The target is the putative low calcium response protein H from Similichlamydia.

Target sequence: MKTKEKKKKQSTKNQYSSFLGGEGIDAVTLEKFFQSASAQKTTNAPSLKELIGVIQTLPPLYESVDLSQEKVESIYALGYQAYEQGRYEDAIKHFRLAYMLDSRNDKYLFSLGLALEKNKDFFQATTAYQFWSSFHPESPFGHFRTGICFLEMEDIASAKSFFQESLSLSKVNNDFSPIYERTLLYISGLEG

Starting minibinder sequence: SKKEQAKNLLLFLRLLTFFPKSRADKIVDIVGKNEKDKELLKEAFKLVSEGKYKEAEKVLEKI

Modelled complex:
Amino acid sequence: MKTKEKKKKQSTKNQYSSFLGGEGIDAVTLEKFFQSASAQKTTNAPSLKELIGVIQTLPPLYESVDLSQEKVESIYALGYQAYEQGRYEDAIKHFRLAYMLDSRNDKYLFSLGLALEKNKDFFQATTAYQFWSSFHPESPFGHFRTGICFLEMEDIASAKSFFQESLSLSKVNNDFSPIYERTLLYISGLEG
Amino acid sequence: SKKEQAKNLLLFLRLLTFFPKSRADKIVDIVGKNEKDKELLKEAFKLVSEGKYKEAEKVLEKI
């Protein structure tokens, strides 16, 4: 019983770590943002805060359809499962639904960005990552992924701009050393 | 500033494309503070849905 519970917990955490983490992104550090996302304040940009507030003050869709937050998390898990199987269109559908049902949980938004990126929907992925960054003004992660997406779209000027933002934010915090180093490599490669 | 507001609104309308149209329309209707702004937001959202982001941004600068 003890061993099965430990394996179940390890499997659940290991299940998401390679998905959430990746090129230049330390999954443990990124997960700290998700675990505190509902408590973390956005930048004091009144227009963005008001816009987010409109979404958050509408009756949450999950309450409208008599769903629990646990059920929304189950929908998210289906998105992850589809993603791991390379079914990225299905992953997008599940992550989008989870986000619509609980838009305060921005892990769902970041995961939607990842699935969109894998599905080569790069501009839509930048939408998810840029909006996620507005919730996390001290985090380089959304800007880094946005830079990657613009690079894939061959928009070098935008890619450089977002990598520079990622570099600035990661430079001043040792927790961001991996993303700082990876961002430097991208900037160096783009400058020749 | 008006340019910063327009960029924020543009990002917001881009996000709304992830929602069902009926819910996105309700949100747009709530965000508009008067009938002029609601019409500008609806015009901009249509442009965003068509991928015309620079045109949408110019419309949003009128708010």

All structures here, and the binding outcomes drawn from them, are computed rather than measured.

What happens when the binder's first helix takes the substitution Leu11 to Phe?

Predicted binding is weaker than for the starting design, which serves as the reference until a mutant improves on it. Leu11 rests against the target's Gln130 and Phe131, and the new ring keeps both and adds Leu48. Nearby, binder Leu16 reaches target Ile55, but binder Phe12 loses target Phe131, so the bulkier side chain may crowd its neighbour.

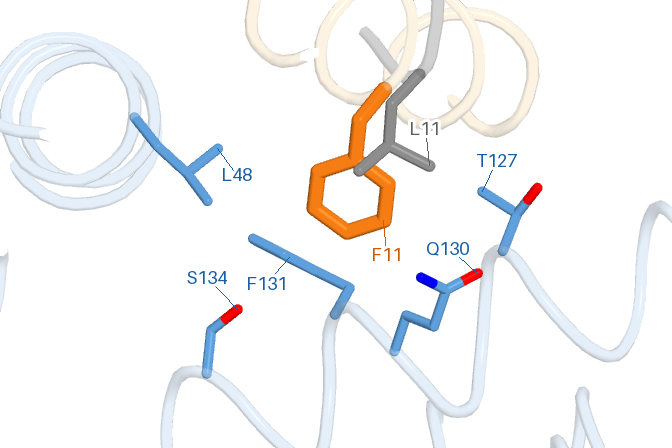
Leu11 to Phe, with the old side chain in gray, the new one in orange, and target residues including Leu48, Gln130 and Phe131 in blue. The close-ups each come from a single predicted structure, whose polar contacts are dashed; the text goes by what most predictions agree on, which may be fewer bonds.

What does Arg14 to Lys, which keeps the positive charge, do in the same helix?

Predicted affinity falls. Arg14 lies against the target's Phe123 and Thr127 and hydrogen-bonds to Thr126 and Thr127, whereas lysine retains only the packing against Thr127. Charge alone does not seem to be what this site rewards.

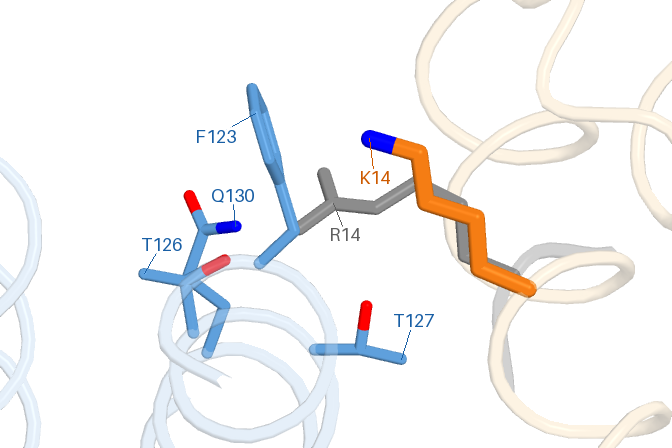
Arg14 to Lys, beside target Phe123, Thr126 and Thr127.

How does Phe18 to Leu, at the end of the first helix, fare?

This mutant is probably a poorer predicted binder, and it is set aside. Phe18 sits among the target's Leu112, Leu116, Thr127 and Ala128, while leucine only grazes Arg96, Met100 and Leu112. It may be too small to fill this largely nonpolar pocket.

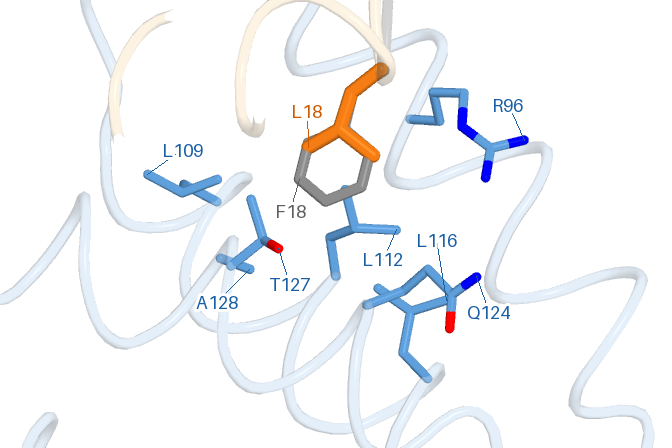
Phe18 to Leu, among target Arg96, Leu112, Leu116, Thr127 and Ala128.

What about Phe19 to Lys, in the loop that follows?

Predicted binding is far weaker. Phe19 lies against the target's Tyr99 and Met100, but the mutant cannot be placed reliably on the target, so its contacts are unknown. A likely cause is the cost of bringing a charge onto a hydrophobic patch.

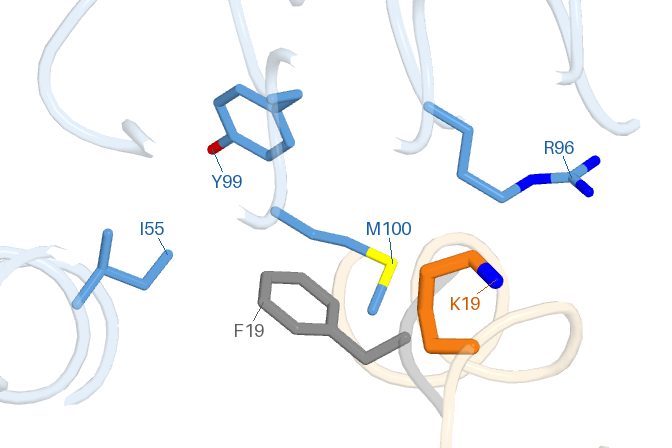
Phe19 to Lys, with target Ile55, Tyr99 and Met100.

Back in the first helix, what comes of Phe12 to His?

Predicted affinity falls sharply. Phe12 touches a hydrophobic cluster formed by the target's Leu51, Ile55 and Phe131, and with histidine no trustworthy complex emerges. Histidine is also a ring, but its nitrogens need hydrogen-bond partners that this cluster presumably cannot supply.

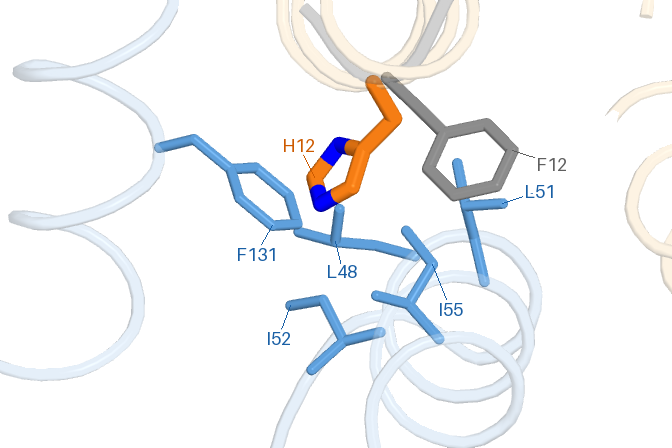
Phe12 to His, facing target Leu51, Ile55 and Phe131.

What is the effect of removing a charge with Arg14 to Gln?

The substitution is predicted to be tolerated, with no gain, so the reference stands. Glutamine loses arginine's hydrogen bonds but stays against the target's Phe123 and Thr127. Elsewhere, binder Leu11 trades Gln130 for Phe123, binder Leu15 and Leu16 gain Ile52 and Ile55 respectively, and binder Phe18 loses Thr127 and Ala128. Since lysine gives up Phe123 and does worse, covering that ring may matter more than the hydrogen bonds.

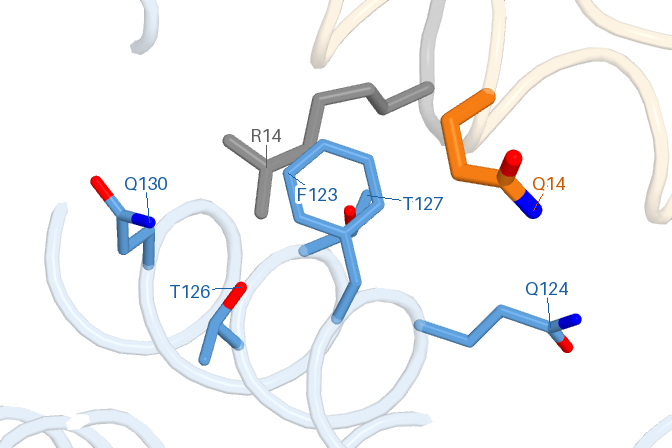
Arg14 to Gln, beside target Phe123, Thr126 and Thr127.

How does the binder respond to Phe12 to Tyr?

Predicted affinity is about the same, and the substitution is not kept. Tyrosine meets the target's Leu51, Ile55 and Phe131 just as phenylalanine does, probably because it preserves the nonpolar ring that histidine lacks. A salt bridge also appears between binder Lys33 and target Glu50, without evident benefit.

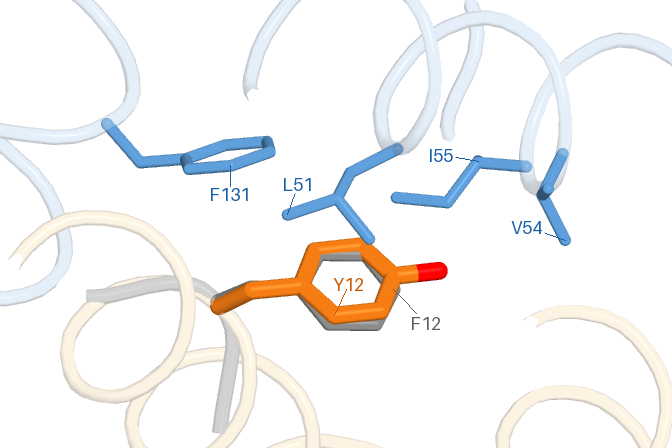
Phe12 to Tyr, facing target Leu51, Ile55 and Phe131.

What does Asn8 to Ile do, earlier in that helix?

Predicted binding is essentially unchanged, so Asn8 stays. Isoleucine gives up a hydrogen bond to the target's Ser47 but still touches Leu48. Either that bond contributes little or the more hydrophobic contact makes up for it.

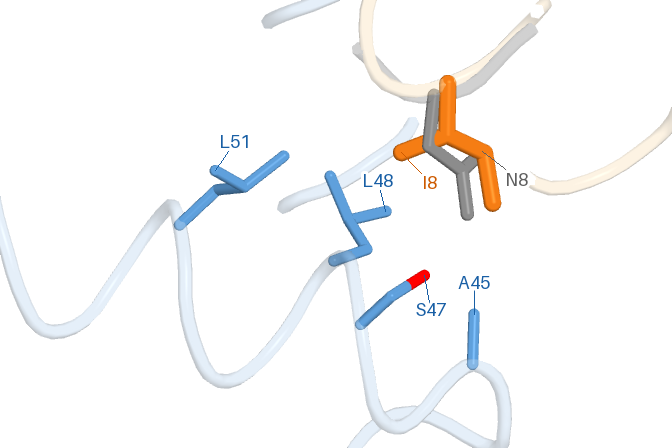
Asn8 to Ile, near target Ser47 and Leu48.

What if a flexible chain replaces a ring, as in Phe18 to Met?

The mutant is expected to be a weaker binder. Of the ring's partners on the target, methionine keeps only Leu112. Binder Gln5 and Asn8 pick up target Pro46 and binder Phe19 gains Ile55, while binder Val31 loses Leu51. Together with the leucine result, this suggests that position 18 needs a broad side chain to span its pocket.

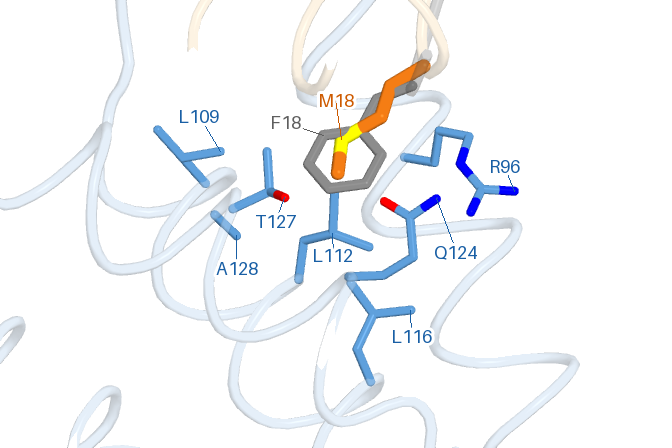
Phe18 to Met, among target Leu112, Leu116, Thr127 and Ala128.

How does a negative charge in the loop, Phe19 to Asp, turn out?

It is predicted to be severely damaging. The ring that covers the target's Tyr99 and Met100 is gone, and no dependable bound arrangement is found. As both lysine and aspartate fail here, the problem is probably the exchange of a large hydrophobic group for a charge of either sign.

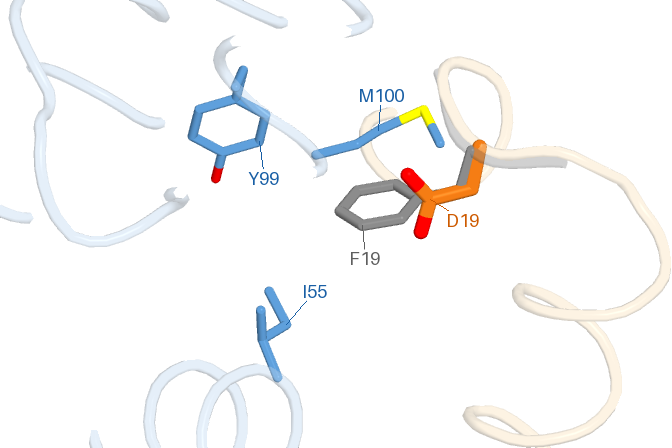
Phe19 to Asp, with target Ile55, Tyr99 and Met100.

What happens when Phe18 to Trp is combined with Ile27 to Val in the second helix?

This mutant is a better predicted binder and becomes the reference. Trp18 keeps the target's Leu112, Thr127 and Ala128 and exchanges Leu116 for Arg96, while Val27 touches Ile55 in place of Leu58. Binder Gln5 and Asn8 also engage target Pro46, and binder Leu15 reaches Ile52. A larger ring plausibly suits the pocket, but the substitutions arrive together, so neither can be credited alone.

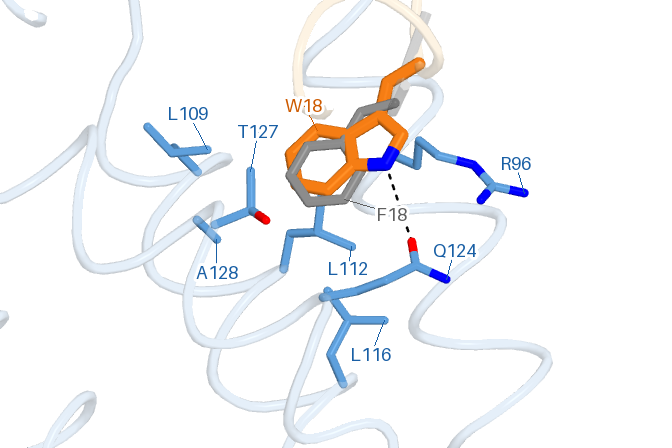
Phe18 to Trp, among target Arg96, Leu112, Thr127 and Ala128.

On this new reference, what does Val27 to Trp do?

Predicted affinity holds about level, and valine is retained. Tryptophan keeps the target's Ile55, adds Val54 and Leu58, and hydrogen-bonds to the Val54 backbone, while binder Trp18 gains Leu116. However, the recently acquired contacts with target Pro46 and Ile52 disappear, so gains and losses may cancel.

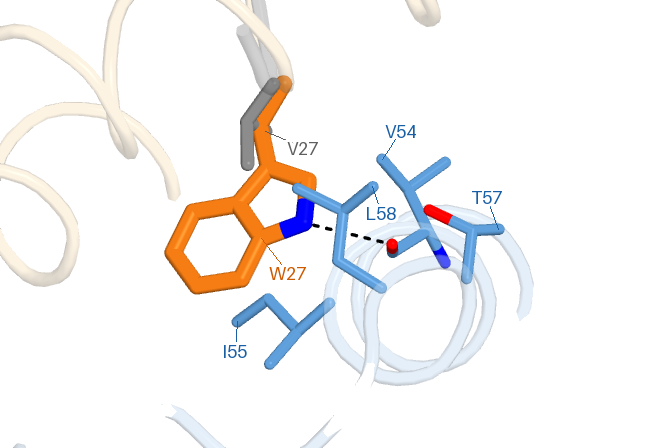
Val27 to Trp, alongside target Val54, Ile55 and Leu58.

And Gln5 to Trp, near the start of the first helix?

The mutant is expected to bind about as well as the reference and is not carried forward. Glutamine touches the target's Pro46, and tryptophan extends over Asn44 and Ala45 as well. Extra coverage of this target loop appears to be worth little.

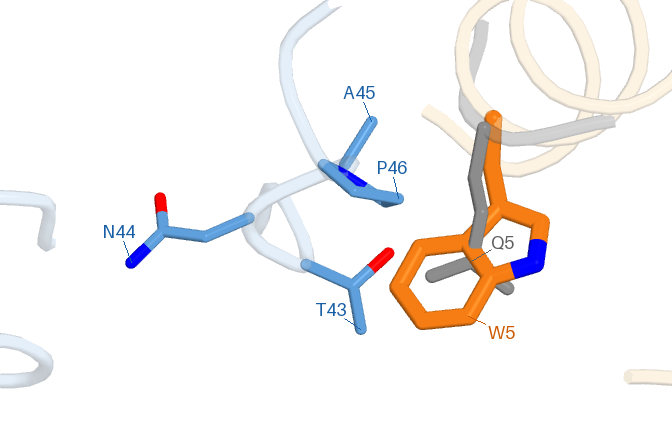
Gln5 to Trp, next to target Asn44, Ala45 and Pro46.

What follows from Lys7 to Tyr, a little farther along?

Predicted affinity rises, making this mutant the reference. Lys7 has no lasting contact with the target, whereas tyrosine forms a hydrogen bond to Gln130. Its rigid ring probably holds the hydroxyl within reach of that amide, drawing an unused position into the interface.

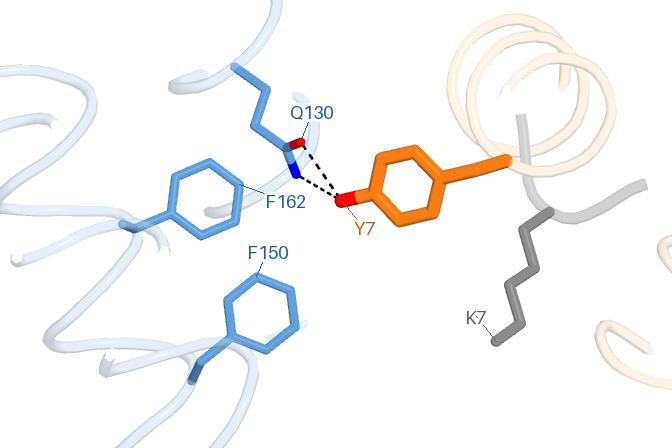
Lys7 to Tyr, with target Gln130, Phe150 and Phe162.

How do Asn8 to Met and Leu11 to Ile fare together?

The mutant is a much poorer predicted binder, and both substitutions are dropped. Met8 keeps the target's Leu48 and adds Phe33 and Ser47, but loses asparagine's hydrogen bond to the Pro46 backbone. Ile11 holds Leu48 and Phe131 but lets go of Thr127 and Gln130, and binder Lys26 loses target Leu58. Isoleucine branches closer to the backbone than leucine and may fit less well, though the effects of the two substitutions cannot be separated.

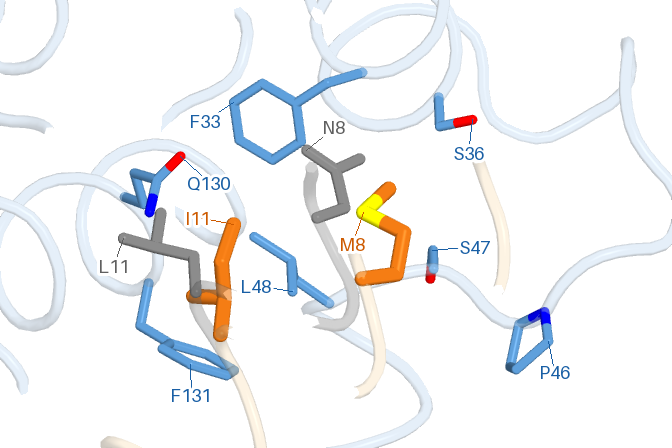
Asn8 to Met and Leu11 to Ile, with target Phe33, Pro46, Leu48, Gln130 and Phe131.

What is the result of Phe12 to Leu?

Predicted binding is stronger, and the mutant takes over as the reference. Leucine keeps the target's Leu51 and Phe131 but no longer reaches Ile55, and binder Lys26 again loses target Leu58. These losses do not explain the gain. Leucine may simply settle more easily into the hydrophobic cluster, which evidently does not require a ring.

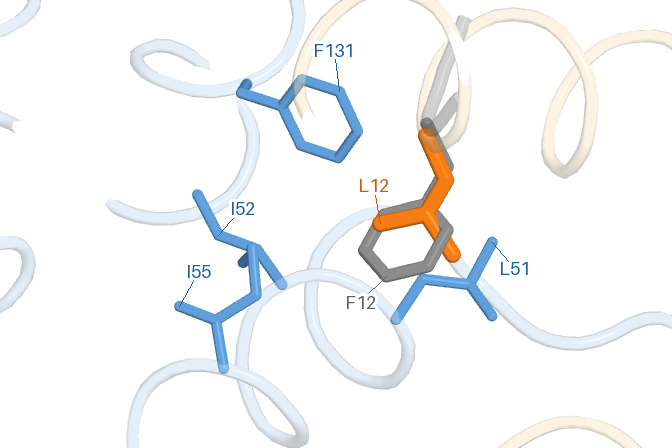
Phe12 to Leu, facing target Leu51, Ile55 and Phe131.

What does Gln5 to Thr bring?

It is predicted to be tolerated but no more, leaving the reference as it is. Threonine touches the target's Pro46 just as glutamine does. Given the similar outcome with tryptophan, this position seems fairly indifferent to size.

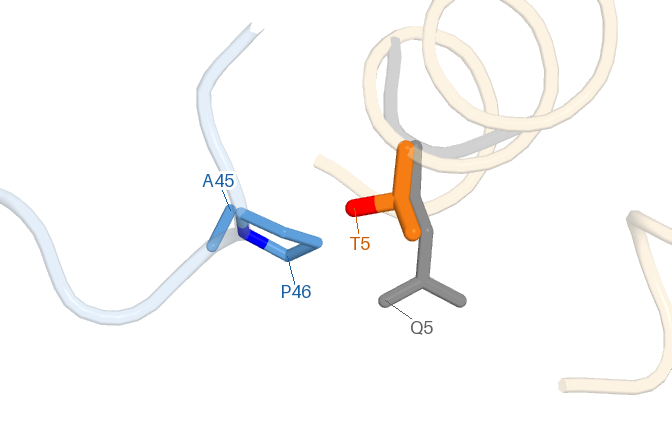
Gln5 to Thr, next to target Ala45 and Pro46.

Which design comes out best overall?

It is the one carrying Lys7 to Tyr, Phe12 to Leu, Phe18 to Trp and Ile27 to Val. It is a far better predicted binder than the starting design, and its interface is modelled with confidence.

Final sequence: SKKEQAYNLLLLLRLLTWFPKSRADKVVDIVGKNEKDKELLKEAFKLVSEGKYKEAEKVLEKI

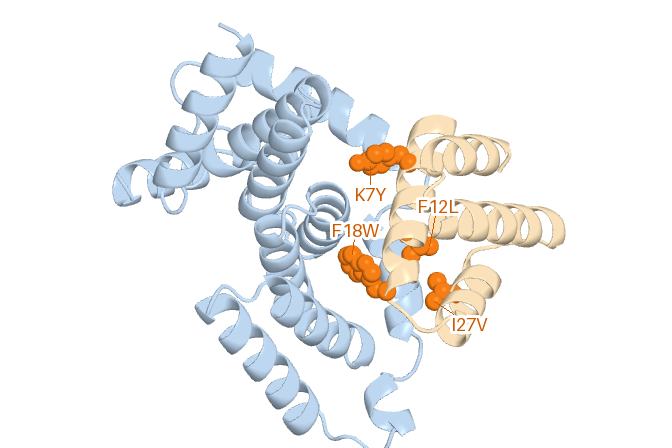
The whole final complex, with the target in pale blue, the binder in pale orange and the side chains that differ from the start as orange spheres.

What does this target want from a binder?

The predictions favor a mostly hydrophobic face built from the binder's first helix, the following loop and the second helix. Position 18 does best with a large aromatic side chain in the pocket lined by the target's Leu112, Leu116, Thr127 and Ala128, and position 19 with phenylalanine against Tyr99 and Met100. Leucine is the preferred residue among those tried at positions 11 and 12, which between them cover the target's Leu48, Leu51 and Phe131. Binder Leu15, Leu16, Val27, Ile30 and Val31 extend this face across target Ile52, Val54 and Ile55, although only position 27 among them is varied.

Around that core, the predictions favor tyrosine at position 7, hydrogen-bonded to the target's Gln130, and arginine or glutamine at position 14, lying against its Phe123 and Thr127. Positions 5 and 27 accept added bulk without benefit. The predictions argue against a charge at 19, histidine at 12, lysine at 14, phenylalanine at 11, methionine and probably leucine at 18, and the pairing of methionine at 8 with isoleucine at 11.